The target was the IRF tryptophan pentad repeat domain-containing protein from Amblyomma.

Target sequence: MPRRFTGKLCRYLFDHLERATFGERLRWVDRAAGVFQILWKHGNVSSSTPEEDYAVFVEWHNFKNRRGKKCDPSVAKQRFRAAMDKMKLSILTRWKNQPLEKNFQFRKFPEDDLGQL

Starting minibinder sequence: SEAEREERRELFLEFLQPVREQKAEKHYEIRNLRRVEARELREVRASGMSEGEKRREMAEIRREFANSIADTEEELERLDRERAEAIAAYRASQ

Modelled complex:
């Protein structure tokens, strides 16, 4: 069933979760419940930080193409977090018996977004 | 019962630690946003843009970062409210 709604961010997340574009860095944990994991490393971006660790956030920025300007990856990450919170993609400290791996965060789509699934 | 009281205590502490971690991360985010804002403003000042273009671009940068910082500050306020509510509920259950 194709998803219908809600914000550009939820569509971006759903599309990339379905396609597994970012591998383990953004994947379903419980698709029926709308629970996914997203890589969430704390700390400063350094020259040794893999580009892939910020790709989810940077590609969202590029999709939005705000003013055509390149965005600092750490700012892209912070804006992505704020966008997820505004869309009520709730952080879960646990989900069923699933272990929470280091540097990952569980988030859940709002029930309204799941009504078409 | 003692088992029920201990379970409530464990759930309460499990709630508090992520709140502390989230607050620390959001304070870091604000510092980082300000650092990057300062860098972007310096780059515009050093650019070959006309003076009018510089003023317009710098105003947009300031607005964008102010909005991001305000969003994060609102979240810090929400976390403070959630923490206060959880503490009050825990105390009432004792």
């Amino acid at each position: 069933m194709p998803r219908r709604f809600t914000g550009k961010l939820c569509r971006y997340l759903f599309d990339h979760l379905e396609r597994a574009t970012f591998g383990e860095r953004l994947r379903w944990v419980d698709r029926a419940a709308g629970v996914f994991q997203i890589l969430w490393k704390h700390g400063n971006v350094s020259s040794s930080t893999p580009e892939e660790d910020y790709a989810v956030f940077v590609e969202w920025h590029n999709f939005k193409n705000r003013r055509g300007k390149k965005c600092d990856p750490s700012v892209a990450k912070q804006r992505f977090r704020a966008a997820m919170d505004k869309m009520k993609l709730s952080i879960l400290t646990r989900w069923k018996n699933q272990p929470l791996e280091k540097n990952f965060q569980f988030r859940k789509f709002p029930e309204d977004d799941l009504g078409q699934l | 019962s003692e088992a029920e009281r201990e379970e409530r205590r464990e759930l309460f502490l499990e709630f508090l630690q992520p709140v502390r971690e989230q607050k620390a991360e959001k304070h870091y985010e604000i510092r980082n946003l300000r650092r990057v804002e300062a860098r972007e403003l310096r780059e515009v000042r050093a650019s070959g843009m006309s003076e009018g273009e510089k003023r317009r671009e710098m105003a947009e940068i300031r607005r964008e970062f102010a909005n991001s910082i305000a969003d994060t500050e609102e979240e810090l306020e929400r976390l403070d409210r959630e923490r206060a509510e959880a503490i009050a509920a825990y105390r009432a259950s004792q």

All structures and changes in binding described here were computed, and none was measured.

The first round swapped binder Leu33 to Ala, and predicted affinity was much lower. Leu33, in the binder's first helix, had rested against target Val75. With alanine there, the binder could no longer be placed reliably on the target. The likely explanation was that a lone methyl group left this hydrophobic contact unfilled. The starting design remained the current lead.

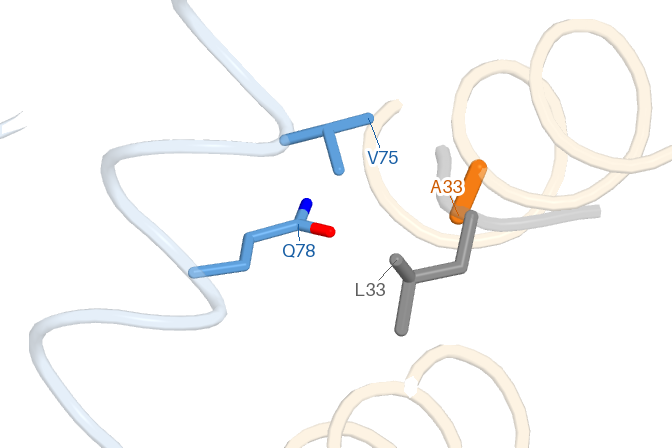
Binder Leu33 to Ala beside target Val75 and Gln78, with the old side chain in gray, the new one in orange and target residues in blue. Each close-up shows one of several predicted models, with close polar atoms joined by dashes; the text goes by what most predictions agree on, which may be fewer bonds.

Round 2 combined Glu60 to Tyr with Glu75 to Arg in the binder's second helix, and predicted affinity was essentially unchanged. Tyr60 gave up the glutamate's salt bridge with target Arg67 and found no lasting partner. Binder Glu75 had paired with target Arg81 while lying close to the like charge of target Asp85, whereas the arginine only grazed Arg81. Elsewhere, binder Ser68 and Thr72 gained hydrogen bonds to target Gln78, and binder Asp71 shifted its packing from target Lys86 to Ala82. Gains and losses may have cancelled, and neither swap was kept.

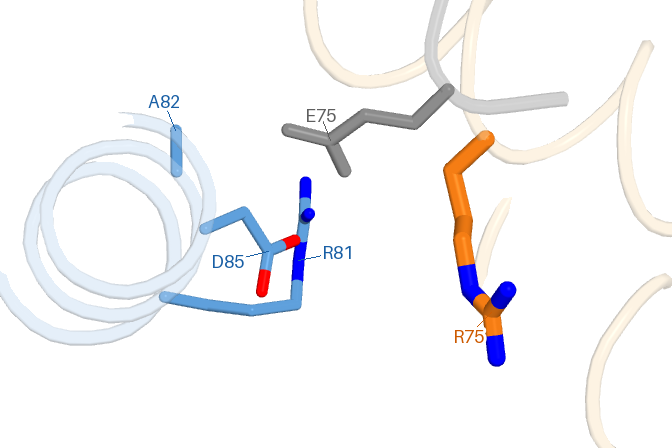
Binder Glu75 to Arg, with target Arg81, Ala82 and Asp85.

With Tyr28 to Ser, Leu33 to Ser and Arg39 to His in round 3, the binder was predicted to bind far more weakly. Tyr28 had lain against target Asn44 and hydrogen-bonded to it, Leu33 had covered target Val75, and Arg39 had formed a salt bridge with target Asp72. Each replacement was shorter, and the variant had no dependable binding position. The loss could not be assigned to one swap, although a small polar residue at 33 fitted the pattern seen with alanine. All three were discarded.

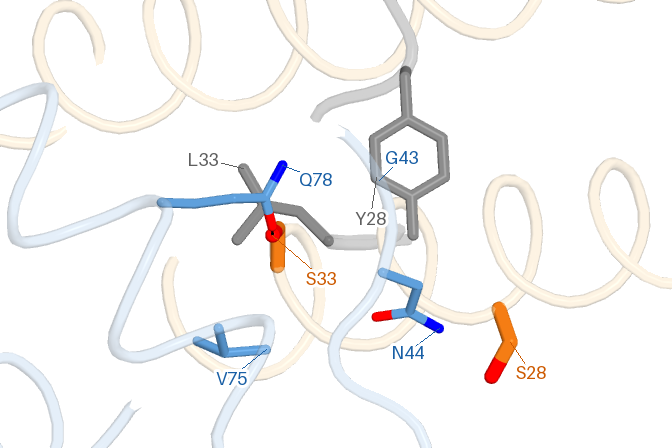
Binder Leu33 to Ser and Tyr28 to Ser, with target Gly43, Asn44, Val75 and Gln78.

Round 4, Glu10 to Phe, left predicted affinity about where it was. Neither side chain at this early position in the first helix made a persistent contact with the target, so the aromatic ring apparently had nothing to engage. The current lead stood.

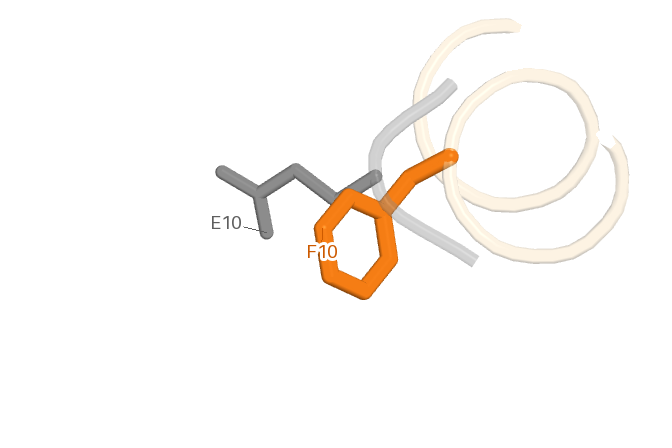
Binder Glu10 to Phe, with no target residue near enough to be drawn.

In round 5, Phe65 was swapped to Ile, and predicted affinity was sharply lower. Phe65 had reached from the second helix to target Val75, the same residue covered by binder Leu33, and without it the modelled complex became uncertain. Because isoleucine is also hydrophobic, the result suggested that the size or flat shape of the ring mattered. Phe65 was retained.

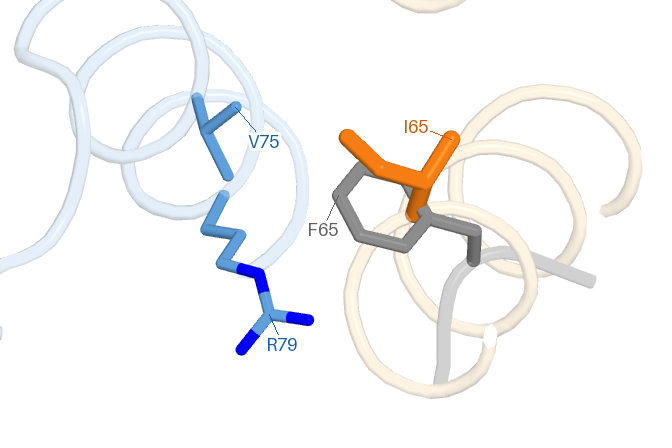
Binder Phe65 to Ile, with target Val75 and Arg79.

Round 6 paired Lys26 to Thr with Val36 to Arg, giving a variant predicted to bind much more weakly. Binder Lys26 had formed a salt bridge with target Asp85, near the like charge of target Arg81, and binder Val36 had sat against target Asp72 and Val75. No reliable arrangement emerged for the variant. Threonine may have been too short to reach the target, or arginine too bulky for the valine's place, but the round did not separate these possibilities. Neither swap was carried forward.

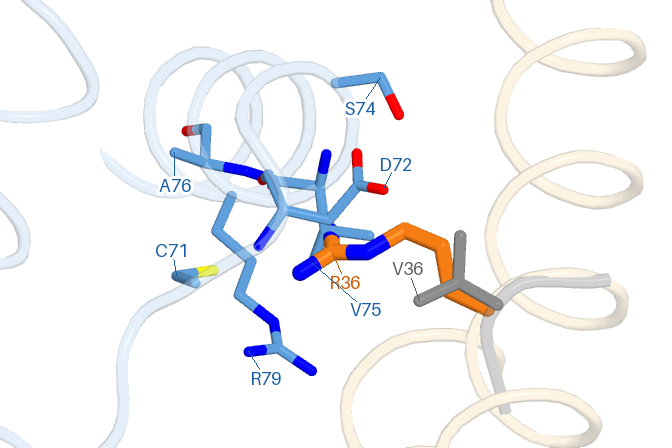
Binder Val36 to Arg, laid onto the earlier design's pose, with target Cys71, Asp72, Ser74, Val75, Ala76 and Arg79.

Round 7 introduced Glu25 to Met, Glu40 to Gln and Thr72 to Phe, and predicted affinity was again far lower. Binder Glu25 had both hydrogen-bonded to and leaned against target Trp40, while binder Glu40 and Thr72 had only brushed target Lys69 and Arg81, respectively. The variant's position on the target was unresolved. Losing the carboxylate at 25 was a plausible cause, though crowding by the new phenylalanine could not be excluded. The set was dropped.

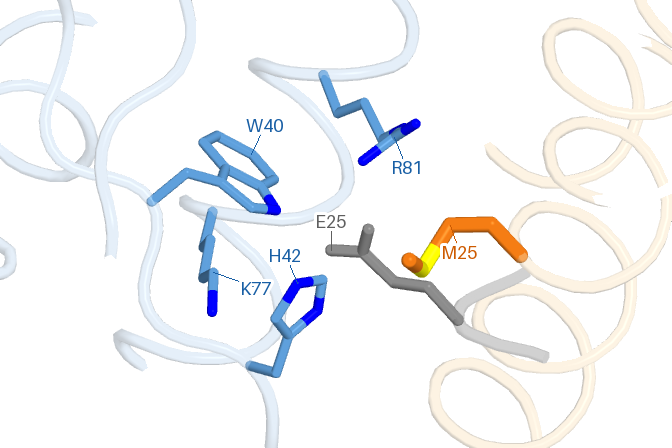
Binder Glu25 to Met, with target Trp40, His42, Lys77 and Arg81.

After Arg35 to Val in round 8, the binder was predicted to bind more weakly. Neither residue at this first-helix position held a steady contact with the target, so the contacts did not explain the result. Valine's poorer fit to helices may have contributed. Arg35 stayed.

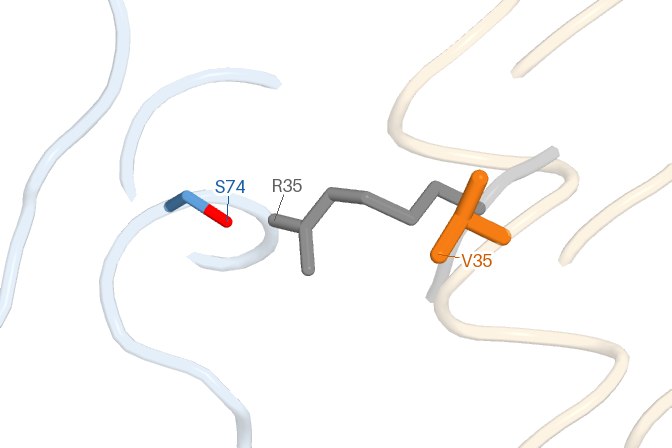
Binder Arg35 to Val, with target Ser74.

Round 9 brought together Glu25 to Met, Arg39 to Met and Glu60 to Asn, and predicted affinity was much lower. These binder residues had supplied the hydrogen bond to target Trp40 and the salt bridges with target Asp72 and Arg67, respectively. With all of them made neutral, no trustworthy complex was obtained. Glu60 had been replaced without net cost in round 2, which cast more suspicion on positions 25 and 39, although neither was tested alone. The current lead was unchanged.

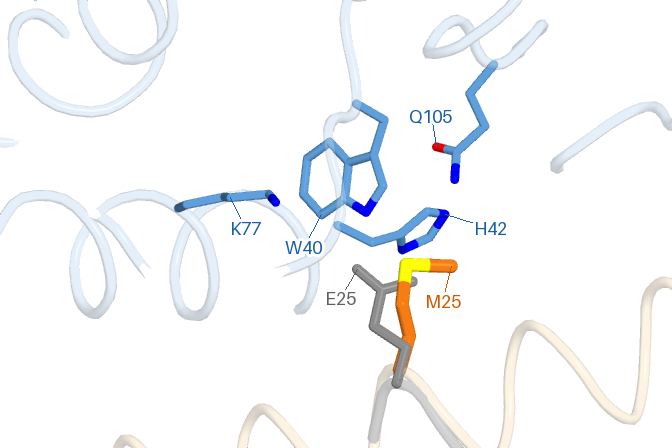
Binder Glu25 to Met, laid onto the earlier design's pose, with target Trp40, His42, Lys77 and Gln105.

For Val36 to Lys with Phe65 to Asp, in round 10, the prediction was far weaker binding. Both original side chains had helped enclose target Val75, and Val36 had also touched target Asp72. The variant found no well-defined position, probably because charged groups are costly to bury against a hydrophobic residue. Both swaps were rejected.

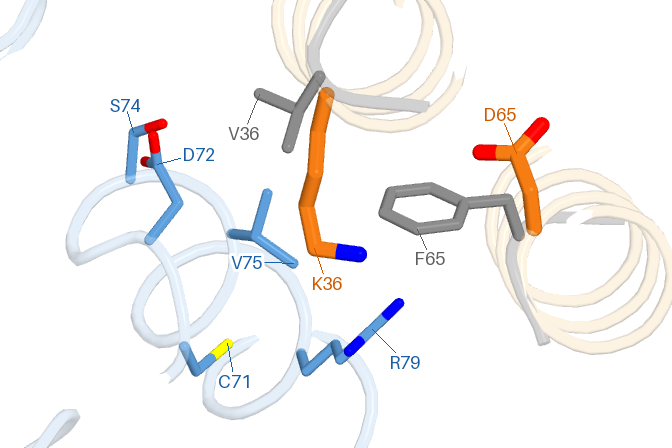
Binder Val36 to Lys and Phe65 to Asp, laid onto the earlier design's pose, with target Cys71, Asp72, Ser74, Val75 and Arg79.

Round 11 combined Lys26 to Arg with Phe65 to Tyr, and predicted affinity was much higher. Binder Arg26 kept the salt bridge with target Asp85 and now also lay against target Arg81, as arginines can despite their like charges. Tyr65 preserved an aromatic ring but touched target Val75 only lightly. Binder Glu29 gained a backbone hydrogen bond with target Gln78. Binder Tyr28 and Asp71 lost their packing against target Asn44 and Lys86, respectively, and binder Ser68 lost its hydrogen bond to target Arg79. The added contact with Arg81 may have helped, but neither swap was isolated. Both were kept, and this variant became the current lead.

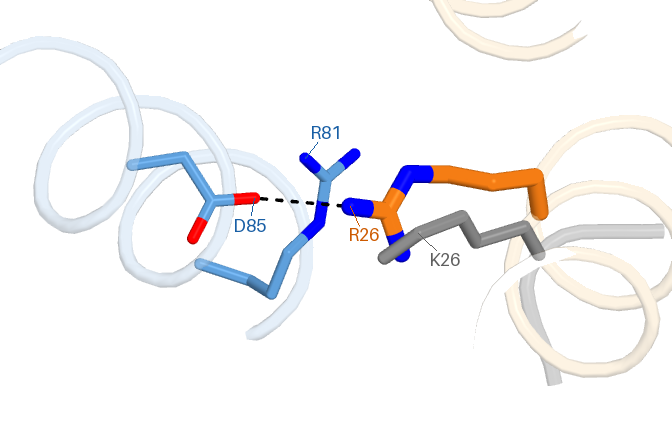
Binder Lys26 to Arg, with target Arg81 and Asp85.

Swapping Arg26 to Met in round 12 made no appreciable difference to predicted affinity. Methionine still lay against target Arg81, shedding both the charge repulsion there and the salt bridge with target Asp85. Binder Ser68, Asp71 and Thr72 picked up contacts with target Arg79, Ala82 and Arg81, respectively, while binder Glu29 lost its backbone hydrogen bond and binder Glu75 its salt bridge. A long side chain alongside Arg81 therefore seemed more important than a positive charge. The current lead kept Arg26.

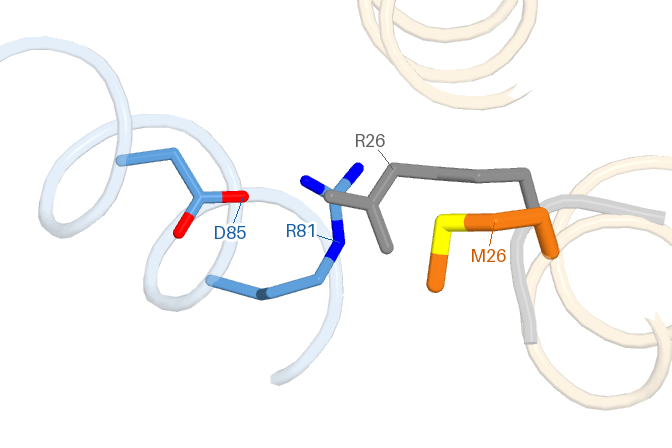
Binder Arg26 to Met, with target Arg81 and Asp85.

Round 13 swapped Glu29 to Gln, and the binder was predicted to bind far more weakly. Glutamine still rested on target Gln78, but the backbone hydrogen bond there disappeared and the salt bridge with target Arg81 became a neutral hydrogen bond. Binder Glu25 also lost its hydrogen bond to target Trp40, and binder Glu64 its salt bridge with target Arg79, although binder Ser68 regained a bond to that arginine. Since the two side chains are nearly the same size, the negative charge was probably what mattered. Glu29 was retained.

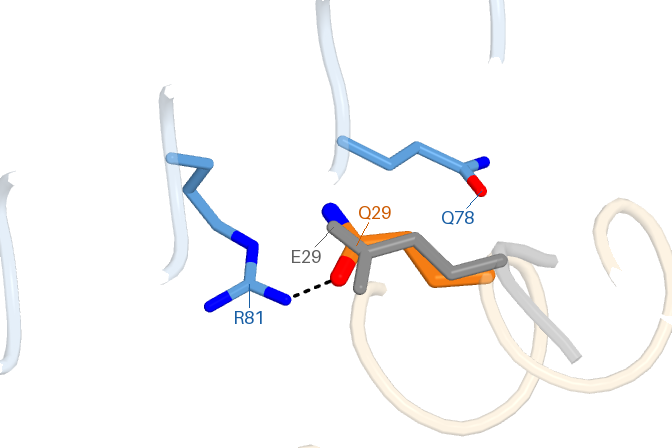
Binder Glu29 to Gln, with target Gln78 and Arg81.

In round 14, Glu14 to Thr, Arg26 to His and Tyr28 to Arg together gave much lower predicted affinity. Position 14 had no steady partner before or after. His26 touched and hydrogen-bonded to target Arg81 but made no salt bridge with target Asp85. Arg28 made no lasting contact, forfeiting the tyrosine's hydrogen bonds to target Asn44 and the backbone of target Gly43. Binder Glu64 and Glu75 also lost their salt bridges, amid other shifts. As methionine had managed without the Asp85 bridge, the loss of Tyr28 was a plausible but unproven cause. None of the swaps was kept.

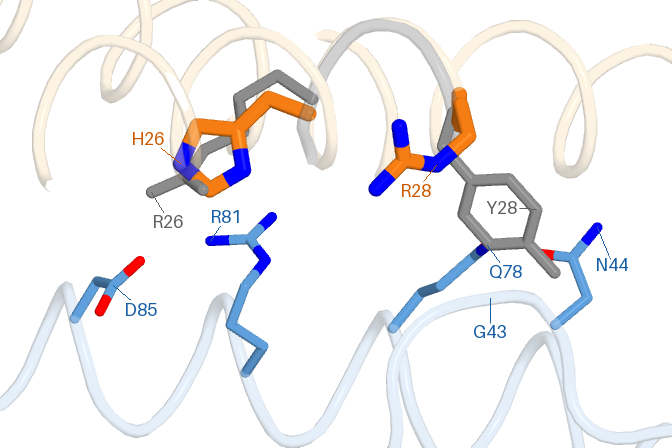
Binder Arg26 to His and Tyr28 to Arg, with target Gly43, Asn44, Gln78, Arg81 and Asp85.

With Ser68 to Asp in round 15, the binder was predicted to bind more tightly. In the current lead, this second-helix serine had only grazed target Arg79, whereas aspartate formed a salt bridge with it. Binder Glu64 gave up its own bridge to that arginine, and binder Tyr28 settled back against target Asn44. Position 68 appeared to be the better place from which to meet the positive charge. The Asp68 variant became the current lead.

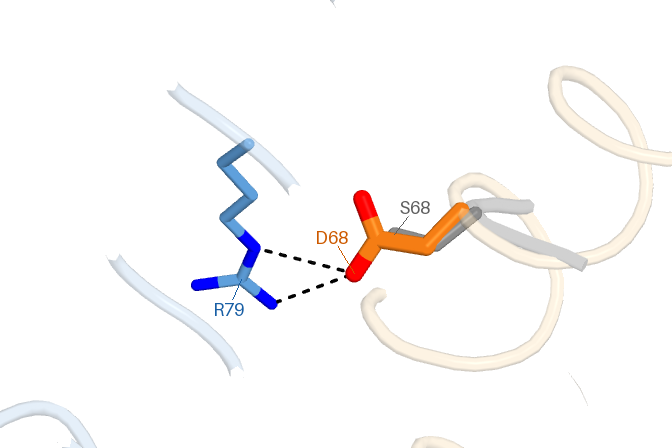
Binder Ser68 to Asp, with target Arg79.

Round 16 combined Arg9 to Leu, Pro18 to Phe and Leu33 to Tyr, and predicted affinity was higher. Position 9 made no persistent target contact with either residue. Pro18 had no steady partner in the current lead, whereas Phe18 reached target Ile91 in a loop. Tyr33 kept the contact with target Val75 and extended it to target Gln78, while binder Arg26 lost its salt bridge with target Asp85. Broader packing was a reasonable explanation, and removing a proline may have steadied the first helix, but no single swap could be credited. All three were kept.

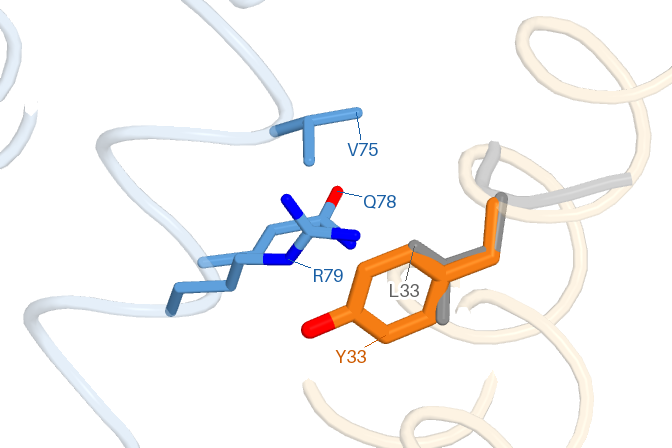
Binder Leu33 to Tyr, with target Val75, Gln78 and Arg79.

The round 16 design was the best overall and was predicted to bind far more tightly than the starting design, with a confidently modelled interface. It carried Arg9 to Leu, Pro18 to Phe, Lys26 to Arg, Leu33 to Tyr, Phe65 to Tyr and Ser68 to Asp.

Final sequence: SEAEREERLELFLEFLQFVREQKAERHYEIRNYRRVEARELREVRASGMSEGEKRREMAEIRREYANDIADTEEELERLDRERAEAIAAYRASQ

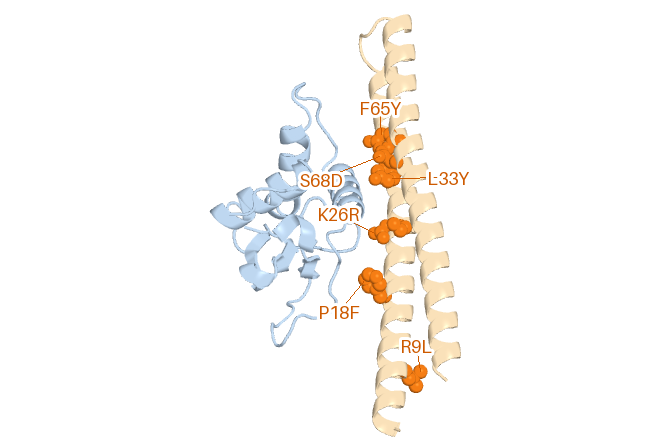
The whole final complex, with the target in pale blue, the binder in pale orange and side chains that differ from the start as orange spheres.

Overall, the predictions favored a binder that enclosed target Val75 with a large hydrophobic or aromatic residue at binder position 33, a compact valine at 36 and an aromatic ring at 65. They also favored acidic partners for the target's arginines, with binder Glu29 facing Arg81 and binder Asp68 facing Arg79. A long side chain at binder position 26, either arginine or methionine, suited the flank of target Arg81.

Around this core, the best design paired binder Glu25 with target Trp40, binder Tyr28 with target Asn44, binder Arg39 with target Asp72 and binder Phe18 with target Ile91, although these positions were changed only in combination with others. The predictions disfavored small residues at binder position 33, loss of the ring at 65, loss of the charge at 29 and valine in place of Arg35. Every variant that placed a charge among the side chains surrounding target Val75 was also predicted to bind much more weakly.